Biochemist: The target is a GrpB family protein from Actinomycetota.

Target sequence: MRVFVVPYDECWPSAFESVRRELVAALAPGTVSAIEHVGSTAVPGLPAKPVIDVDVVADEAQLAGVIAALCAAGYVHRGERGIPGRHAFESPPHGVPRHVYVCVEGCLALRNHLAVRDVLRNDPLLRAEYAAVKEALAGRDLASVEEYVAGKTAVLQQVLKASGMTAHELESVASMNA

Starting binder: QAFMNPDKVTVQDFKDAAKEHLGMSDEEIEKLLEKILKSLGDNKTEKAFKRKVKKEYIKLLFVASF

Here is the predicted structure of the unmutated complex.
Amino acid sequence: MRVFVVPYDECWPSAFESVRRELVAALAPGTVSAIEHVGSTAVPGLPAKPVIDVDVVADEAQLAGVIAALCAAGYVHRGERGIPGRHAFESPPHGVPRHVYVCVEGCLALRNHLAVRDVLRNDPLLRAEYAAVKEALAGRDLASVEEYVAGKTAVLQQVLKASGMTAHELESVASMNA
Amino acid sequence: QAFMNPDKVTVQDFKDAAKEHLGMSDEEIEKLLEKILKSLGDNKTEKAFKRKVKKEYIKLLFVASF
């Protein structure tokens, strides 16, 4: 199994901005609530796989139109794939490497993405702990999927607790991970 | 919550996530699926296999997003 991370690249905010501008051009004005930079590339100082993770936020009434606009721009809609409110897409093969999702406003997946990003941006100790876990797992000729998942789960659950998520919400996330 | 349906997650969804997030080859993914099947012991039913694959998929998606 091959999981690679690189040191934080100061160009990642500009790479995200480039992707965001492409998405804005593909979408009708006022059709989305936000376009969020998420994932580890959104956290200064955090090692990451060099792929820009993006959540396009839409309310339920606008969701179908946003999906149609991305498809017209060359994205392939892959659906929720079991994660309520989070629509995965296959991105066009050119440009900045990216993972683009369309998230229904308020869905748990979006809240998890924002909570982890925001805690890691503002908590140097948790950020350093997560970085160490990622580096220990990366580039190894051994790591099974189970070992990779187990290695990251405990720290990510600590991050979510620090975010102020309710006990019910944390139980829902833990159930997804159990 | 309304969209969470165990029957809507496929083995192909898991394979696609493993390629996308972990860079796994088709050969590595088939070995992983064989390990999941073997972990079921005497309960090697299609239903049990799919349930286990779904649990692994959800765990993978959580950690792979971060």

Structural biologist: All the structures and outcomes here are computed predictions, untested by experiment.

Biochemist: How does the variant changing binder methionine 4 to tyrosine bind, compared with the start?

Structural biologist: It is predicted to bind about as well. Met4, in a loop, rests against target Gly82 and Ile83, while tyrosine keeps only Ile83. The start remains the running best.

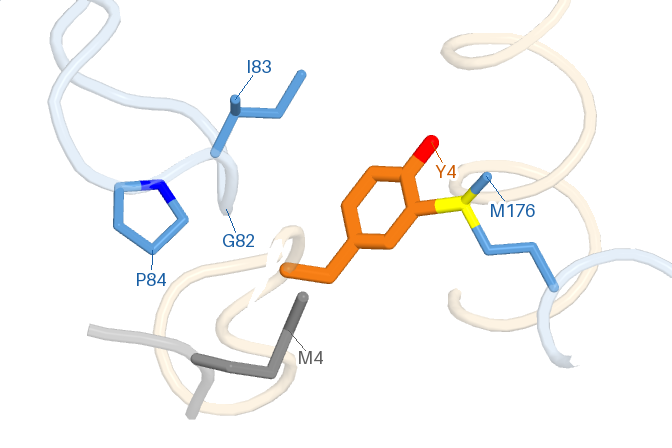
Methionine 4 to tyrosine, overlaid near target Gly82 and Ile83, with the old side chain gray, the new one orange and target residues blue. In every panel, a dashed line is a polar contact in that particular model; the description keeps to bonds found in a majority of the models.

Biochemist: What does phenylalanine 3 to tyrosine do to affinity?

Structural biologist: Nothing meaningful, as modelled. Phe3, in the same loop, grazes target Pro84. Tyrosine lies against target Leu108, Ala109, Asn112 and Met176, with a backbone hydrogen bond to Ser172, yet the extra contacts bring no advantage.

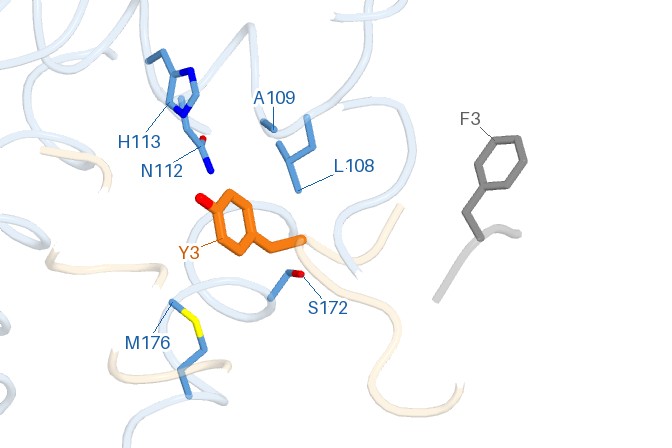
Phenylalanine 3 to tyrosine, overlaid near target Leu108, Asn112 and Met176.

Biochemist: So if I change glutamate 20 to glutamine, does binding go down?

Structural biologist: No, predicted binding holds steady. In helix 1, either residue hydrogen-bonds to target His99 and, through its backbone, to Lys49, so the charge seems dispensable here.

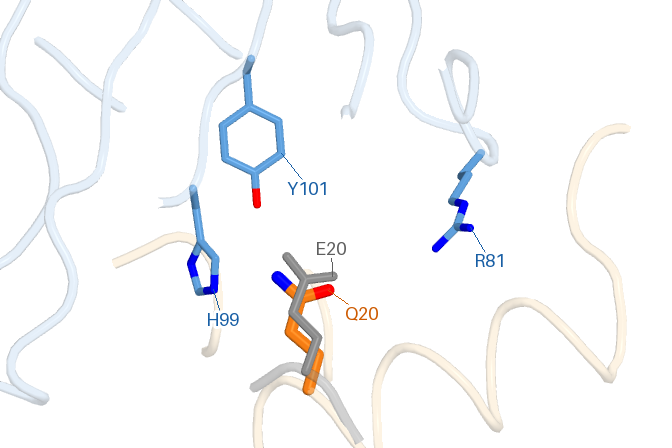
Glutamate 20 to glutamine, with target Arg81, His99 and Tyr101.

Biochemist: Explain what valine 63 to threonine does.

Structural biologist: It leaves computed binding about unchanged. This helix 3 position keeps target Lys152 and Leu156 but loses Tyr148 and Val149. A new backbone hydrogen bond between binder Ser65 and target Ser40 may compensate.

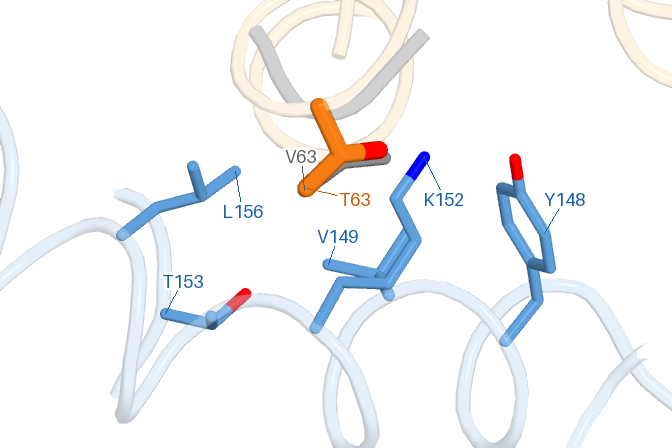
Valine 63 to threonine, with target Tyr148, Val149, Lys152 and Leu156.

Biochemist: How does the leucine 61 to valine variant compare with the running best?

Structural biologist: It is predicted to bind more tightly and becomes the running best. Both side chains reach from helix 3 to target Ile83, so the contacts don't explain the gain.

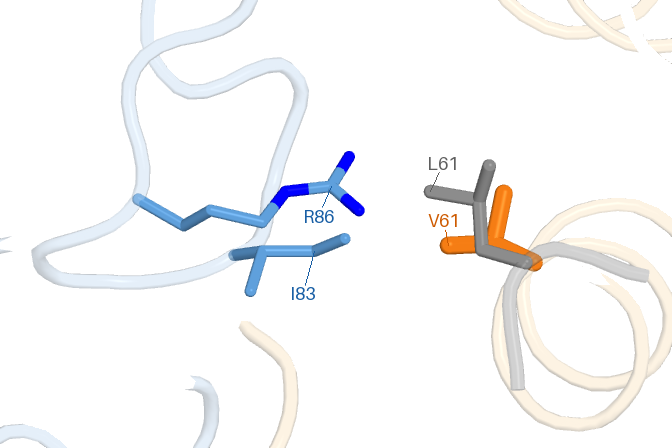
Leucine 61 to valine, with target Ile83 and Arg86.

Biochemist: What does glycine 23 to aspartate do to affinity?

Structural biologist: Predicted affinity holds steady. This loop glycine has no lasting partner, whereas aspartate forms a salt bridge with target Lys49. The cost of drawing both charges away from water may cancel their attraction.

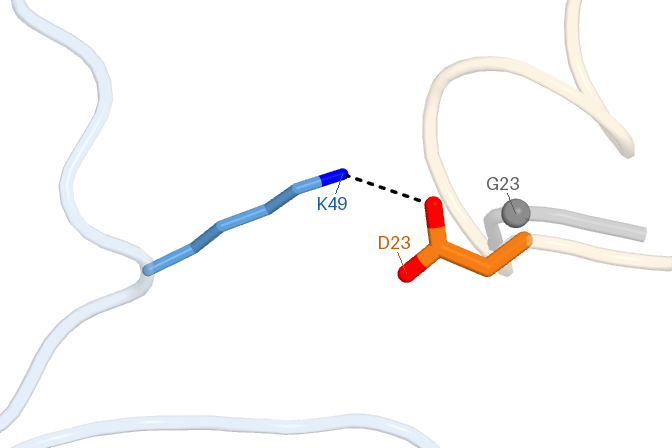
Glycine 23 to aspartate, with target Lys49.

Biochemist: If I change lysine 52 to tyrosine, does binding drop?

Structural biologist: No, it is expected to stay level. Lys52 in helix 3 makes no consistent contact, and tyrosine only brushes target Glu146.

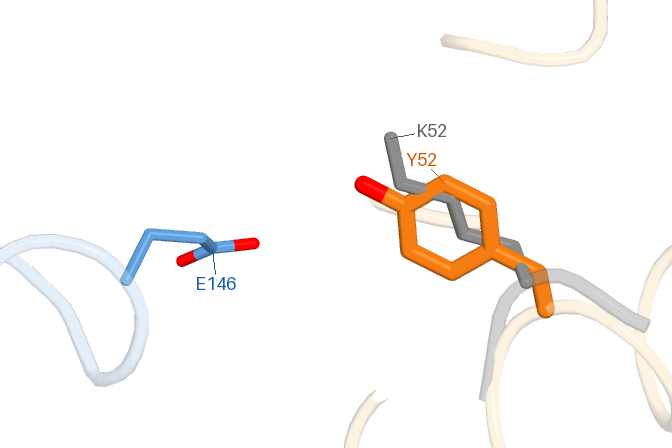
Lysine 52 to tyrosine, with target Glu146.

Biochemist: Explain the effect of phenylalanine 3 to leucine.

Structural biologist: Modelled binding is essentially unchanged. In the running best, Phe3 sits against target Leu108 and Met176. Leucine keeps both, though the backbone bond to target Ser172 goes, so an aromatic ring appears unnecessary.

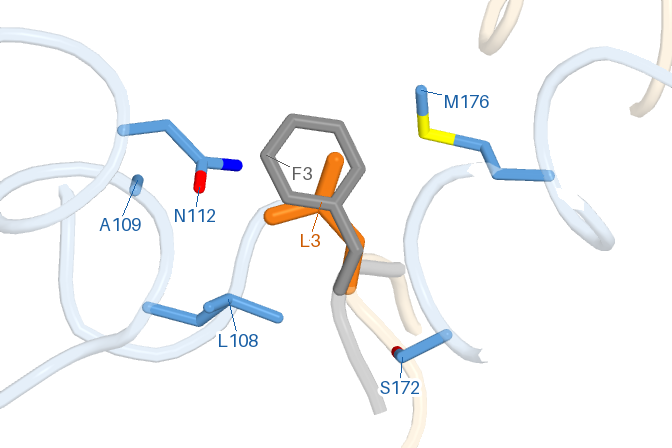
Phenylalanine 3 to leucine, with target Leu108, Ser172 and Met176.

Biochemist: Describe how the asparagine 5 to threonine variant binds.

Structural biologist: Much as the running best does, by prediction. This loop residue hydrogen-bonds to target Gly82 backbone to backbone, which either side chain allows.

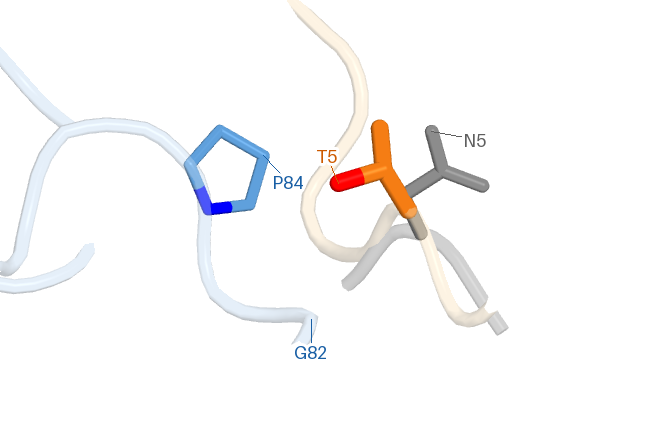
Asparagine 5 to threonine, with target Gly82 and Pro84.

Biochemist: What does lysine 59 to histidine do to affinity?

Structural biologist: Computed affinity hardly moves. From helix 3, both residues touch target Val149, and histidine trades packing against target Asn177 for a hydrogen bond to it, apparently an even exchange.

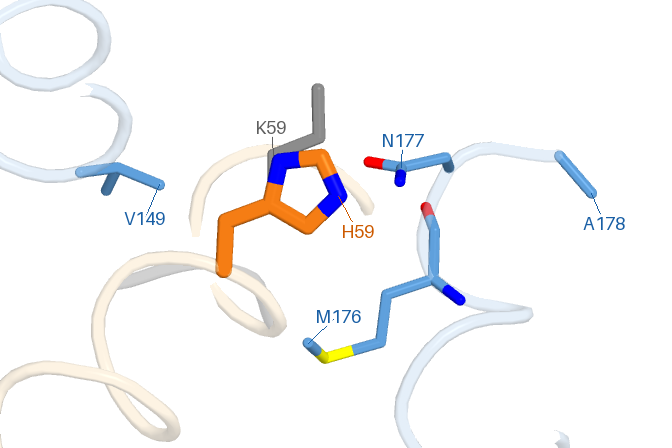
Lysine 59 to histidine, with target Val149 and Asn177.

Biochemist: So if I change leucine 32 to glutamate, does binding go down?

Structural biologist: No, predicted binding rises sharply, and this becomes the running best. Leu32 in helix 2 touches only target Val145. Glutamate keeps that contact, adds target Ser144 and hydrogen-bonds to the Val145 backbone, which a leucine side chain cannot do. Binder Phe14 and Met24 also settle against Val145, so the bond may anchor the whole patch.

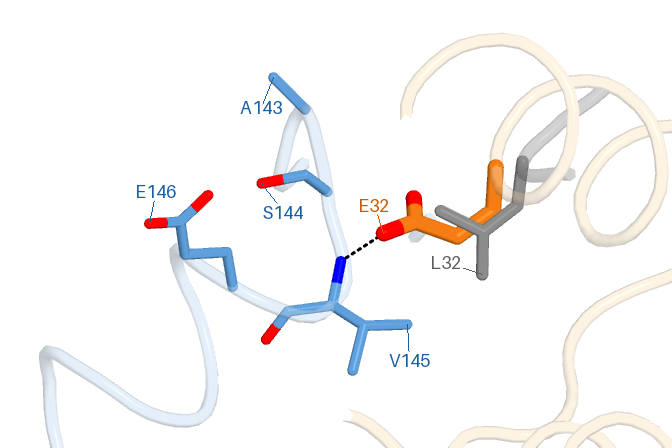
Leucine 32 to glutamate, with target Ser144 and Val145.

Biochemist: Explain what leucine 22 to alanine does.

Structural biologist: It impairs modelled binding. Leu22 in helix 1 spans target Met1, Val145 and Tyr148. Alanine reaches only Met1, and binder Phe14 loses Val145 too, probably leaving this hydrophobic surface poorly covered. Leucine stays.

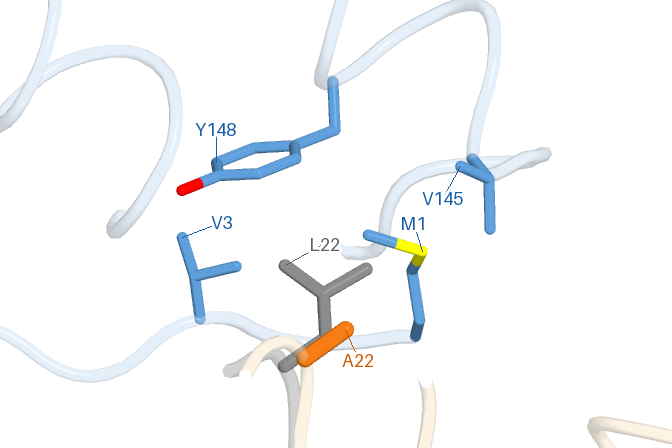
Leucine 22 to alanine, with target Met1, Val145 and Tyr148.

Biochemist: How does the glutamate 32 to alanine variant compare?

Structural biologist: It is predicted to bind more weakly than the running best. Alanine loses target Ser144 and the hydrogen bond, and scarcely reaches Val145. Together with the leucine result, this suggests the position needs both reach and a hydrogen-bond acceptor.

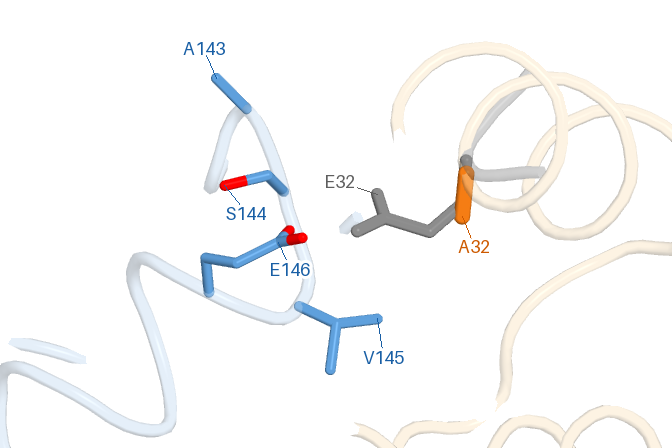
Glutamate 32 to alanine, with target Ser144 and Val145.

Biochemist: What does leucine 60 to arginine do to affinity?

Structural biologist: It greatly lowers predicted affinity. Leu60 in helix 3 lies against target Val145 and Tyr148. The arginine variant cannot be placed reliably on the target, so its contacts are unknown, but a long, charged side chain plausibly fits that nonpolar surface badly.

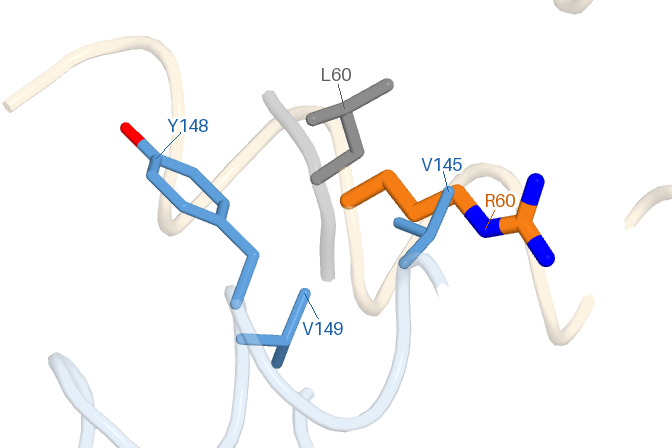
Leucine 60 to arginine, with target Val145, Tyr148 and Val149.

Biochemist: If I change glutamate 56 to leucine, does binding fall?

Structural biologist: No, it is expected to rise, and the substitution is carried forward. Glu56 in helix 3 skims target Glu146, another negative charge. Leucine nestles against target Val145 and Glu146, while binder Phe62 regains target Leu156. Less repulsion and better packing may both contribute.

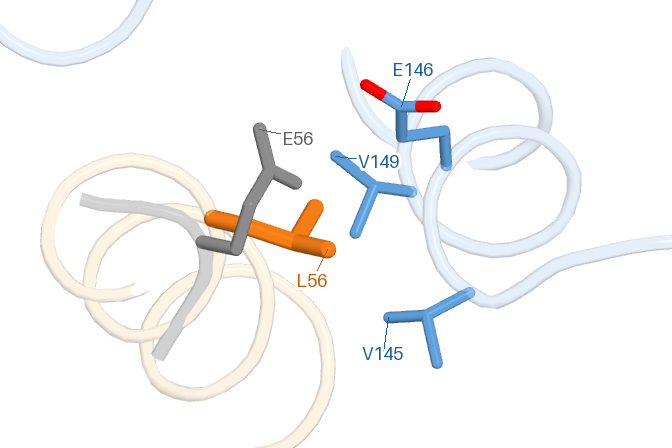
Glutamate 56 to leucine, with target Val145 and Glu146.

Biochemist: Explain what isoleucine 58 to glycine does.

Structural biologist: It enhances computed binding, giving a new running best. Ile58 in helix 3 leans on target Met176, which glycine hardly reaches. Binder Phe66 gains packing with target Tyr130, while binder Phe3 loses target Leu108. These contacts don't clearly explain the gain, especially as glycine usually destabilizes helices.

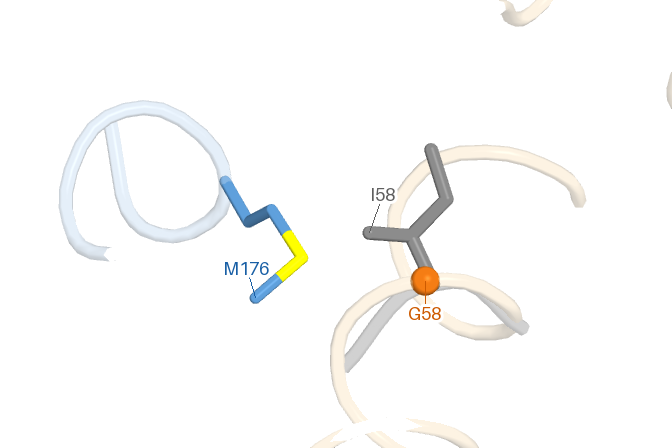
Isoleucine 58 to glycine, with target Met176.

Biochemist: Describe how the glutamate 20 to aspartate variant binds.

Structural biologist: It is predicted to match the running best, where Glu20 now forms a salt bridge with target Arg81. The shorter aspartate keeps that and the backbone bond to target Lys49, but loses His99 and Tyr101, suggesting those two add little.

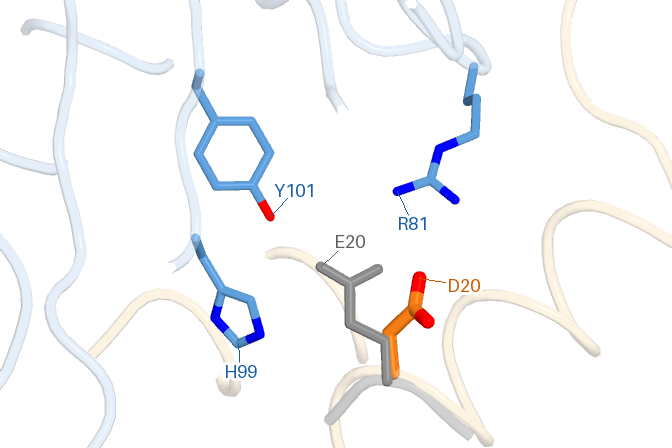
Glutamate 20 to aspartate, with target Arg81, His99 and Tyr101.

Biochemist: What does phenylalanine 66 to tryptophan do to affinity?

Structural biologist: Nothing appreciable in the predictions. Both terminal rings touch target His113, Val116, Tyr130 and Leu156. Tryptophan gives up target Asn112 and gains neighbors including Gly39, Arg117 and Leu120. Losses elsewhere, such as binder Val63's backbone bond to target Lys152, may offset this.

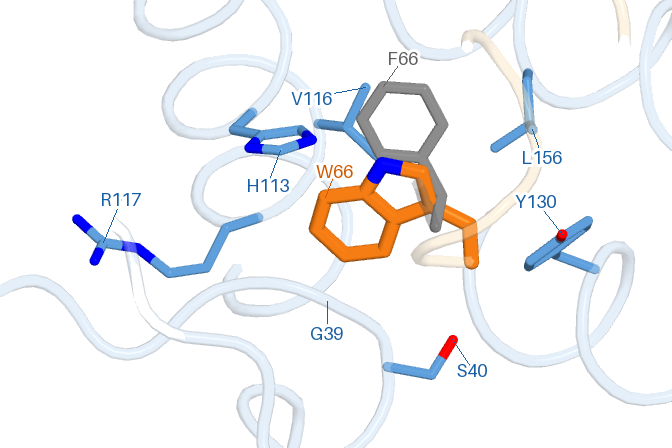
Phenylalanine 66 to tryptophan, with target His113, Val116, Arg117 and Tyr130.

Biochemist: Which design is best overall?

Structural biologist: The one combining leucine 32 to glutamate, glutamate 56 to leucine, isoleucine 58 to glycine and leucine 61 to valine. It is predicted to bind far better than the start, with a confidently modelled interface.

Its sequence: QAFMNPDKVTVQDFKDAAKEHLGMSDEEIEKELEKILKSLGDNKTEKAFKRKVKKLYGKLVFVASF

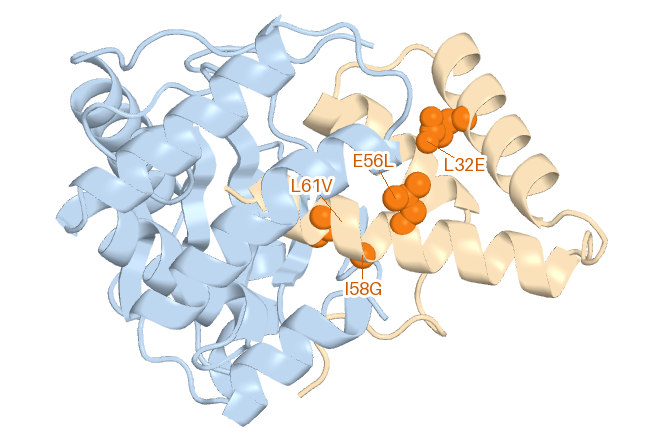
The whole final complex, with the target pale blue, the binder pale orange and side chains that differ from the start as orange spheres.

Biochemist: So what does this target want from a binder?

Structural biologist: The predictions favor hydrophobic cover around target Val145 and Tyr148, supplied by binder leucines 22, 56 and 60, with binder Glu32 hydrogen-bonding to the Val145 backbone. They also favor the smaller valine at 61 and glycine at 58, for unclear reasons.

Binder Phe62, Val63 and Phe66 extend the interface around target Leu156, with threonine tolerated at 63 and tryptophan at 66. Binder positions 3, 4, 5 and 20 accept the alternatives tried, and extra contacts alone promise no gain. The choices to avoid, by prediction, are alanine at binder position 22 or 32, a negative charge at 56 beside target Glu146 and, above all, arginine at 60.